# Refining an antibody against an HPF/RaiA family protein

The target was a bacterial ribosome-associated protein of the HPF/RaiA family. The site addressed by the antibody Fv covered a charged face of its β-sheet, the neighboring loops and the edge of a helix. Every structure and outcome described here came from computational prediction, and none was measured.

Target sequence: MKVQINTDNHVQHDESLTRHVESAVASALDRFGDQVTRVEVHVRDKNGGKTGGNDKHCMMEARLEGLPPMTASEDADSVASAVSGAARKLQRVLDHALGRLTH

Starting antibody: VH: QVQLVQSGAEVKKPGASVKVSCKASGYTFSKSAIHWVRQAPGQGLEWMGWISLLLGLTNYAQKVQGRVTMTADTSTSTAYMDLRSLRSDDTAVYYCARTYEDNGMDVWGQGTTVTVSS VL: DIVMTQTPLSLSVTPGQPASISCKSSQSLSHEYGKGYLYWYLQKPGQPPQLLIYENSNRASGVPDRFSGSGSGTDFTLKISRVEAEDVGIYYCMQVGQLPFTFGQGTKVEIK

Antibody residues are labeled HC (heavy chain) or LC (light chain), and residues without either label belong to the target. Numbering is sequential along each chain and follows no antibody scheme.

In the starting model, the heavy chain gathered around the target loop running from L64 to P69 and reached D34 and Q35. The light chain lay across the sheet, packing against M59 and pairing glutamates with R38, R44 and R63. Each trial was built on, and compared with, the best design so far, called the parent sequence.

## Trial 1: HC K31R + LC Y33L

Our calculations indicated that HC K31R + LC Y33L strongly disfavored complex formation. In the parent, HC K31 formed a salt bridge with D34, while LC Y33 lay against H42 and M59 and hydrogen-bonded to R44. The variant could not be placed reliably on the target. Arginine preserves positive charge, whereas leucine gives up both ring and hydroxyl, making the LC replacement the more obvious suspect, although this trial did not separate them.

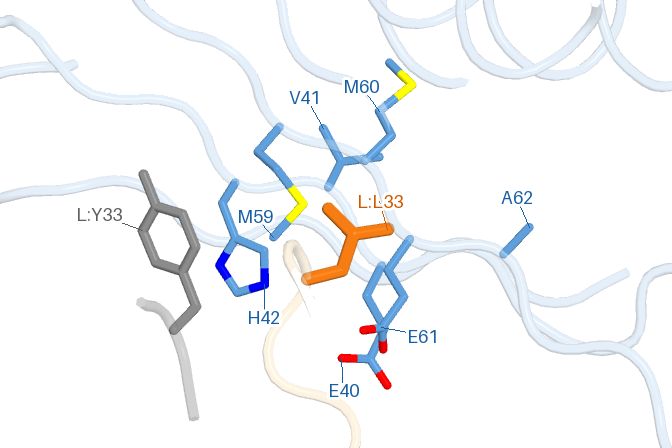
LC Y33L overlaid on the parent's pose, with the old side chain in gray, the new one in orange, and target residues including H42, M59 and E61 in blue. Each close-up shows one of several predicted models, with close polar atoms joined by dashes; the discussion ignores those that don't recur across predictions.

## Trial 2: HC L57E + HC Y100F

Incorporating HC L57E + HC Y100F was predicted to reduce affinity sharply. HC L57 had rested on target L101 and T102, and HC Y100 had only grazed E65. No dependable arrangement emerged for the variant. Placing a charge beside a target leucine may have been costly, but an effect from losing the tyrosine hydroxyl could not be excluded.

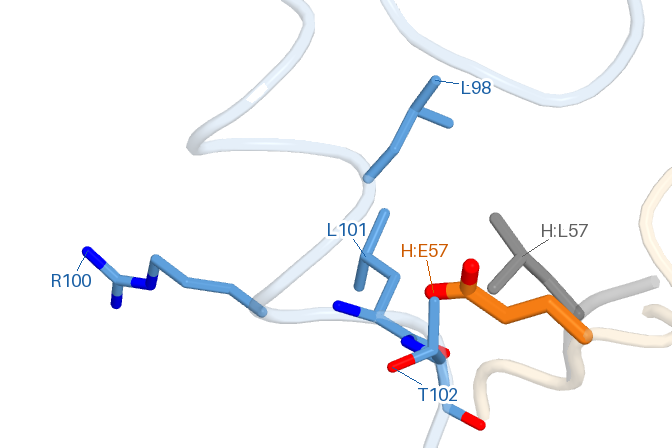
HC L57E overlaid on the parent's pose, near target L98, R100, L101 and T102.

## Trial 3: LC Y33S

With LC Y33S, the modeled complex seemed far more loosely bound, and its geometry became uncertain. Serine retains a hydroxyl, but is probably too short to reach R44 or cover H42 and M59 as tyrosine did. This single replacement supported the suspicion from trial 1 that the large aromatic side chain mattered.

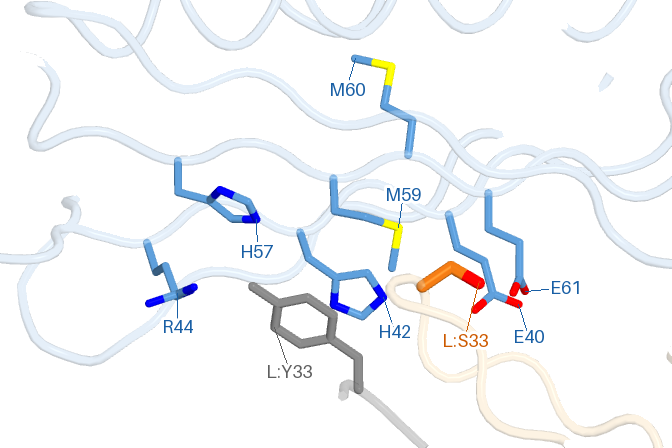
LC Y33S superimposed on the parent's pose, with target H42, R44, H57 and M59.

## Trial 4: HC S52P

The HC S52P variant was predicted to bind much less avidly than the parent sequence. The serine, in CDR-H2, had made only marginal contact with E65, so its contacts alone did not explain the loss, and the variant had no well-defined placement. Proline restricts the backbone and removes its amide hydrogen, which may have distorted the loop.

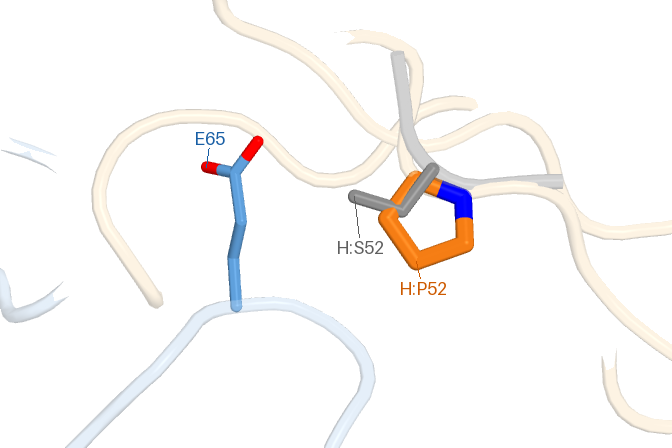
HC S52P laid onto the parent's pose beside target E65.

## Trial 5: LC V96A + LC G97S

Our calculations indicated that LC V96A + LC G97S disfavored complex formation. Both CDR-L3 residues had sat at the fringe of P68, with LC V96 also near P69. The new model was too uncertain to supply contacts. Shrinking the valine or restricting the flexible glycine could have altered the loop's shape.

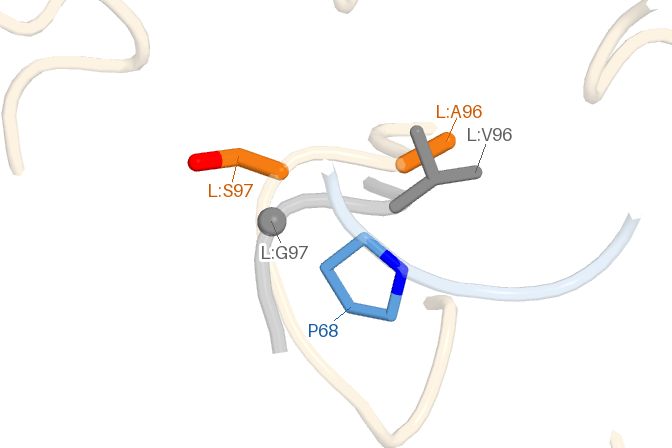
LC V96A + LC G97S next to target P68.

## Trial 6: LC Y39W

Incorporating LC Y39W was predicted to leave affinity about the same. Neither aromatic residue held a steady contact with the target. Elsewhere, LC E32 gained a hydrogen bond to H57, and HC D102 gained a backbone hydrogen bond to E65 while bringing its negative charge close to that glutamate. Losses included the salt bridge from HC K31 to D34. These shifts apparently balanced, and the starting design remained the parent sequence.

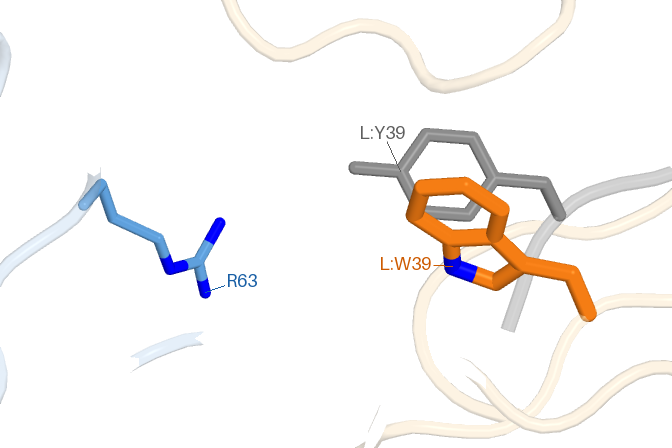
LC Y39W shown with target R63.

## Trial 7: HC D102A

With HC D102A, the modeled complex seemed more tightly bound. The CDR-H3 aspartate had only brushed E65, whereas alanine packed against T37 and R63 and made a backbone hydrogen bond to E65.

That target glutamate also gained packing from HC A33, a hydrogen bond from HC T99, and another from HC S52 to its backbone, although hydrogen bonds to Q35, T37 and G66 were lost. Removing a neighboring negative charge probably let E65 settle among the heavy-chain loops. The replacement was carried forward.

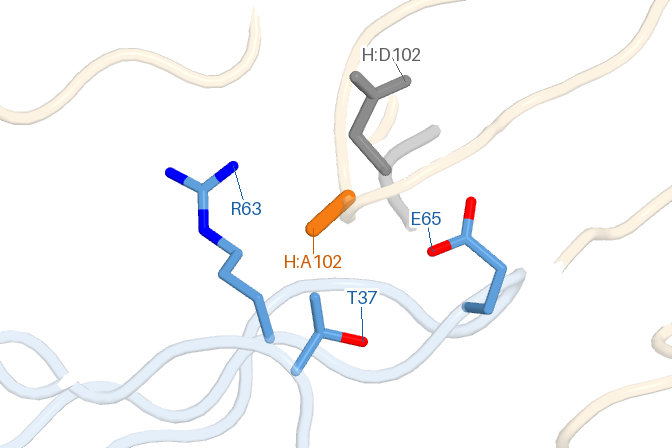
HC D102A among target T37, R63 and E65.

## Trial 8: HC S52N

The HC S52N variant was expected to bind less avidly than the parent sequence. The serine now hydrogen-bonded to the backbone of E65, and with asparagine the complex could not be modeled with confidence. Asparagine can also form hydrogen bonds, so this result, alongside the proline trial, suggested a position closely fitted to serine's small size and geometry.

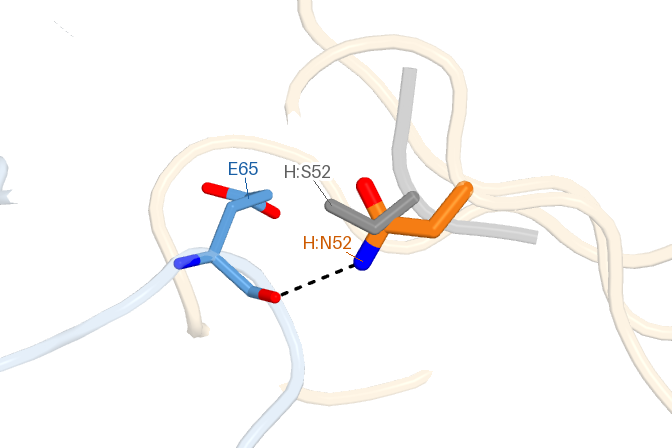
HC S52N beside target E65.

## Trial 9: HC L54N

Our calculations indicated that HC L54N greatly disfavored complex formation. This CDR-H2 leucine had packed against D34, Q35 and E65, and no trustworthy placement was found for the variant. Polar neighbors do not necessarily call for a polar partner: their side chains also contain nonpolar carbons, which leucine may have covered better than asparagine could.

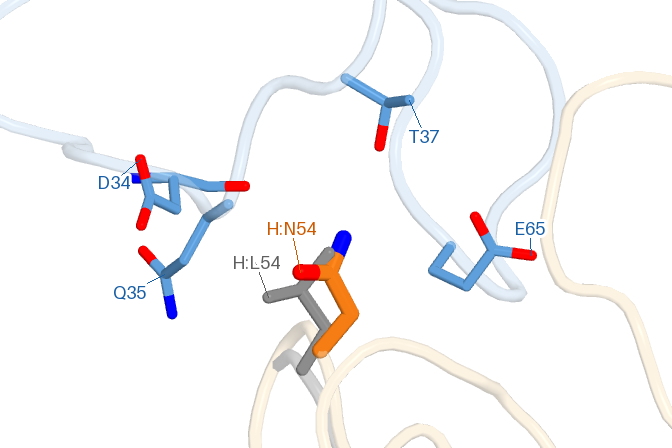
HC L54N overlaid on the parent's pose, with target D34, Q35, T37 and E65.

## Trial 10: HC W50L

Incorporating HC W50L was predicted to boost affinity. The CDR-H2 tryptophan had touched G66 and L67 and hydrogen-bonded to the G66 backbone. Leucine kept only the packing against G66. Meanwhile, HC L57 gained contact with L67, and LC F101 lost contact with G66.

The contacts did not readily explain the gain, though a smaller side chain may have accommodated the target loop more comfortably. HC W50L joined HC D102A in the parent sequence.

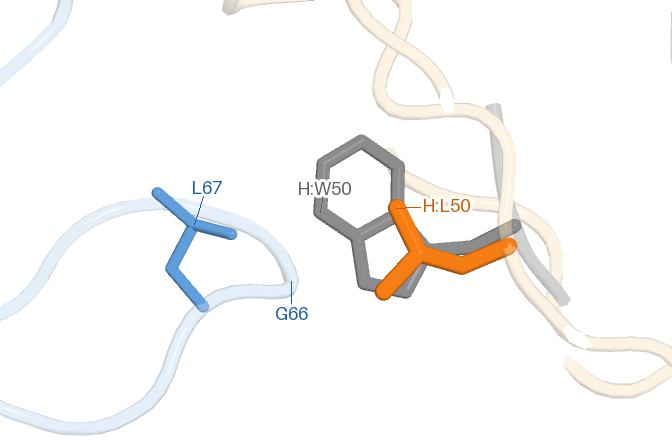
HC W50L alongside target G66 and L67.

## Trial 11: HC L57Y

With HC L57Y, the predicted complex seemed more loosely bound. Tyrosine preserved leucine's contacts with target L67 and L101, and added packing against G66 and a hydrogen bond to its backbone. Across the interface, however, LC H31 lost its packing against M59. The larger ring may have shifted the antibody, gaining local contact at the expense of overall fit.

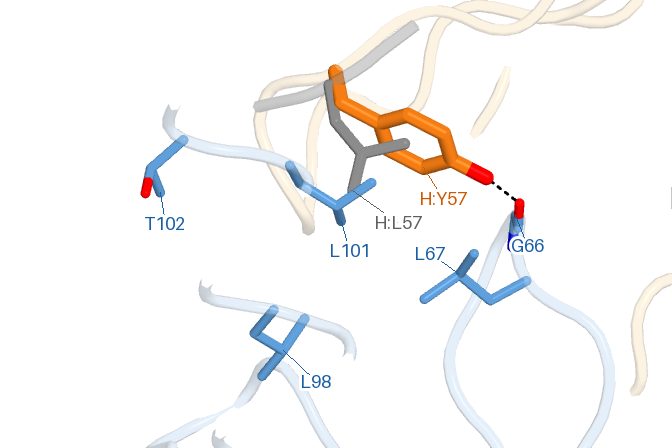
HC L57Y with target G66, L67, L98 and L101.

## Trial 12: HC L57Q + LC G97D

The HC L57Q + LC G97D variant was predicted to bind about as well as the parent sequence. Glutamine exchanged leucine's packing against target L67 and L101 for a hydrogen bond to the backbone of target A97. LC D97, like the glycine before it, scarcely reached P68. The new bond may have offset the lost packing, but the individual effects were unresolved. Neither replacement was kept.

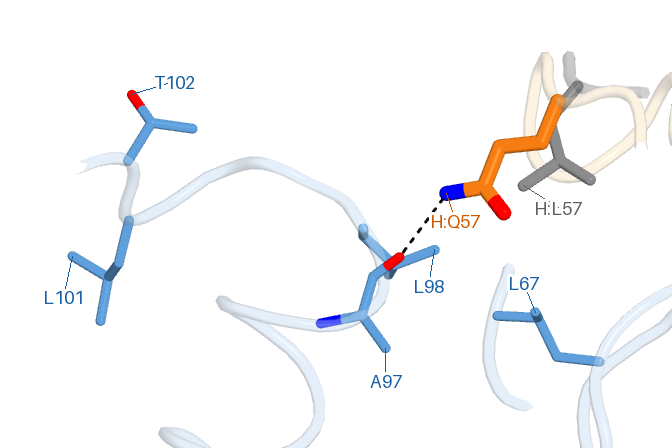
HC L57Q near target L67, A97 and L101.

## Trial 13: HC T99Q

Our calculations indicated that HC T99Q disfavored complex formation. The CDR-H3 threonine had hydrogen-bonded to E65, whereas glutamine merely rested against it. The backbone hydrogen bond from HC Y100 to E65 also disappeared. The longer side chain probably could not position its polar group where threonine held its hydroxyl.

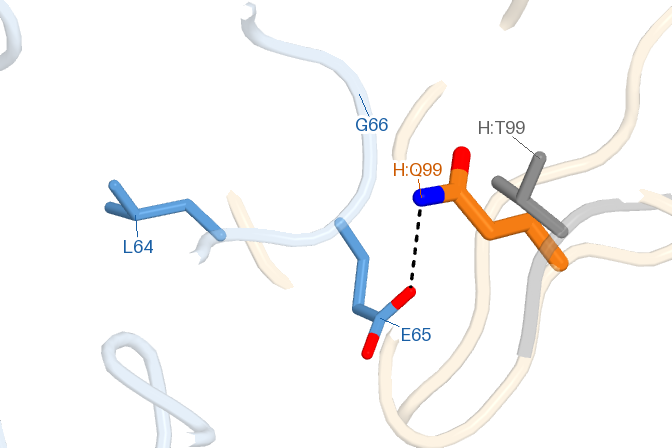
HC T99Q beside target L64, E65 and G66.

## Trial 14: HC S32W

Incorporating HC S32W was not predicted to alter affinity appreciably. In CDR-H1, tryptophan packed against E65, which serine had hardly touched. New contacts elsewhere included backbone hydrogen bonds from HC L54 to Q35 and from HC N103 to E65. However, E65 lost its packing with HC A33 and HC L54 and its bond with HC S52. The added bulk apparently just redistributed contacts, and the parent sequence stayed unchanged.

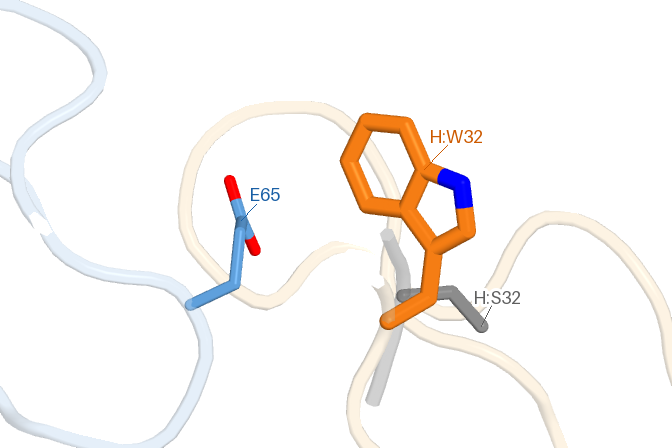
HC S32W next to target E65.

## Trial 15: LC H31N + LC L99F

With LC H31N + LC L99F, the modeled complex seemed more tightly bound. In CDR-L1, asparagine preserved histidine's packing against M59 and hydrogen bond to E61. In CDR-L3, phenylalanine covered both L67 and P68, where leucine had reached only P68. HC L54 regained its backbone hydrogen bond to Q35 and lost contact with D34.

Broader coverage of the hydrophobic loop offered a plausible explanation, but neither replacement was tested alone. Both were carried forward.

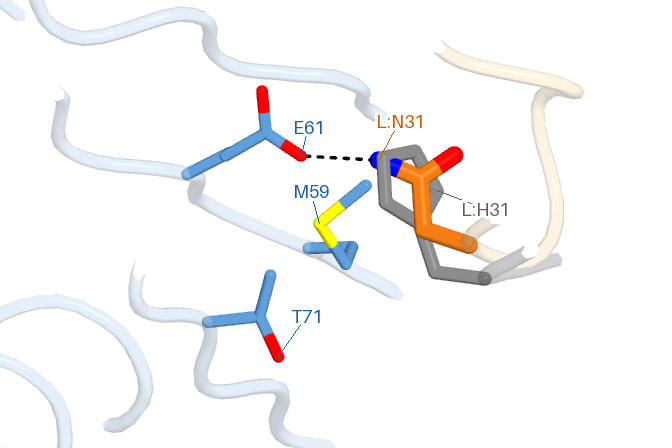
LC H31N with target M59, E61 and T71.

## Trial 16: HC L50W + HC L54R

The HC L50W + HC L54R variant was expected to bind far less avidly than the parent sequence. The restored tryptophan recovered its contacts with G66 and L67. Arginine packed against Q35 and E65, as leucine had, also reached T37, and formed a salt bridge with D34 and a hydrogen bond to its backbone.

Yet HC A33 lost contact with E65, and HC L55 with E65 and G66. The bulkier pair may have displaced the target loop. Trial 10 suggested that the tryptophan contributed, leaving arginine's share unknown.

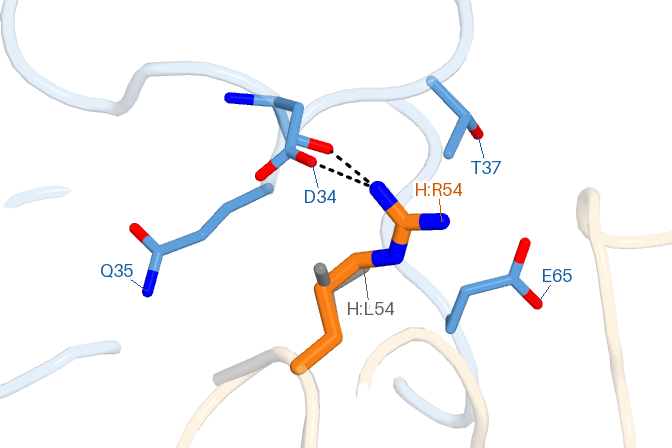
HC L54R among target D34, Q35, T37 and E65.

## Trial 17: LC V96I

Our calculations indicated that LC V96I was essentially neutral toward complex formation. Valine had skimmed P68 and P69, and the slightly longer isoleucine packed against P69. This extra nonpolar contact apparently added little, and the replacement was not retained.

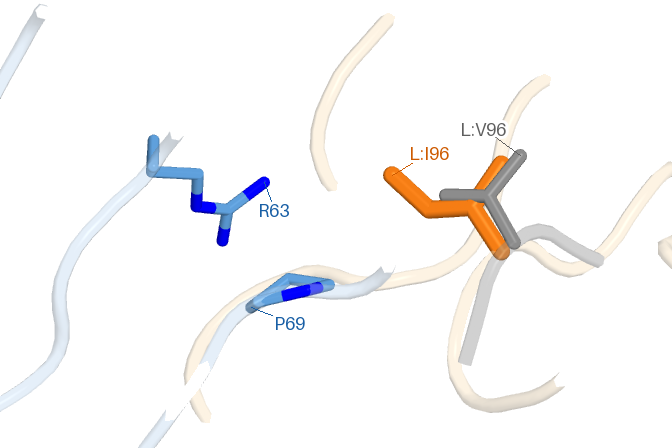
LC V96I near target R63 and P69.

## Trial 18: HC T99N + LC F99M

Incorporating HC T99N + LC F99M was predicted to reduce affinity. Asparagine touched E65 without keeping threonine's hydrogen bond, and the backbone bond from HC Y100 was lost, as in trial 13. Methionine retained phenylalanine's contact with P68 but gave up L67.

E65 also lost packing from HC A33 and HC L54. Gains elsewhere, including a restored salt bridge from HC K31 to D34, apparently did not compensate. Either replacement could have contributed to the decline.

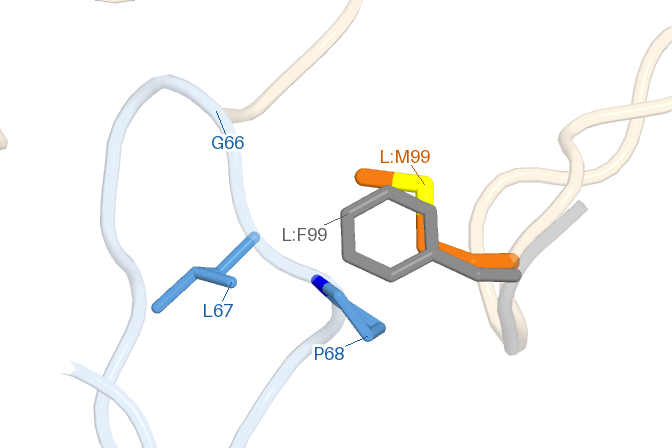
LC F99M alongside target G66, L67 and P68.

## The resulting design

The best design came from trial 15 and carried HC W50L + HC D102A + LC H31N + LC L99F. It was predicted to bind far better than the starting antibody, and its interface was modeled with confidence.

Final antibody: VH: QVQLVQSGAEVKKPGASVKVSCKASGYTFSKSAIHWVRQAPGQGLEWMGLISLLLGLTNYAQKVQGRVTMTADTSTSTAYMDLRSLRSDDTAVYYCARTYEANGMDVWGQGTTVTVSS VL: DIVMTQTPLSLSVTPGQPASISCKSSQSLSNEYGKGYLYWYLQKPGQPPQLLIYENSNRASGVPDRFSGSGSGTDFTLKISRVEAEDVGIYYCMQVGQFPFTFGQGTKVEIK

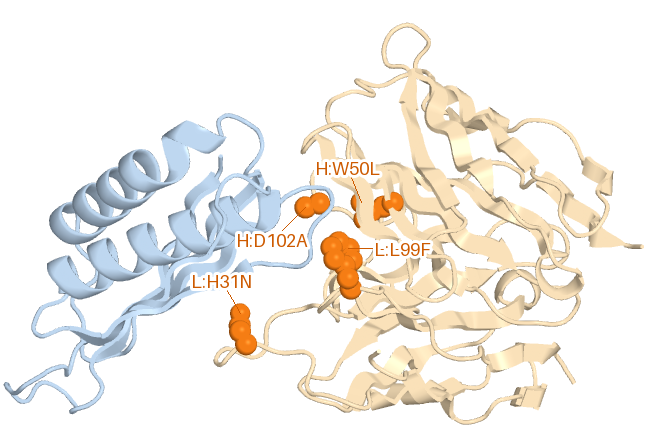
The whole final complex, with the target in pale blue, the antibody in pale orange, and side chains that differ from the start as orange spheres.

## What this target wants from a binder

The predictions favored a close fit around target E65 and the loop that follows it. In the final model, E65 received hydrogen bonds from the small hydroxyl side chains of HC S52 and HC T99 and from the CDR-H3 backbone, with HC A33, HC L54 and HC L55 packed around it. Alanine was preferred to aspartate at HC 102, and leucine to tryptophan at HC 50, opposite G66. Hydrophobic side chains covered L67 and P68, including HC L55, HC L57, LC F99 and LC F101.

On the sheet, the predictions favored keeping tyrosine at LC 33 against H42, R44 and M59. The best model also placed hydrogen-bonding residues, LC N31 and LC Y37, at E61. It matched charges by pairing LC E32 with R44, LC E55 with R38 and R63, and LC K35 with E40.

The calculations argued against a negative charge beside E65, serine at LC 33, proline or asparagine at HC 52, asparagine at HC 54, tyrosine at HC 57, and an amide in place of HC T99. Added bulk and new salt bridges brought no predicted benefit in variants that gave up existing contacts around E65.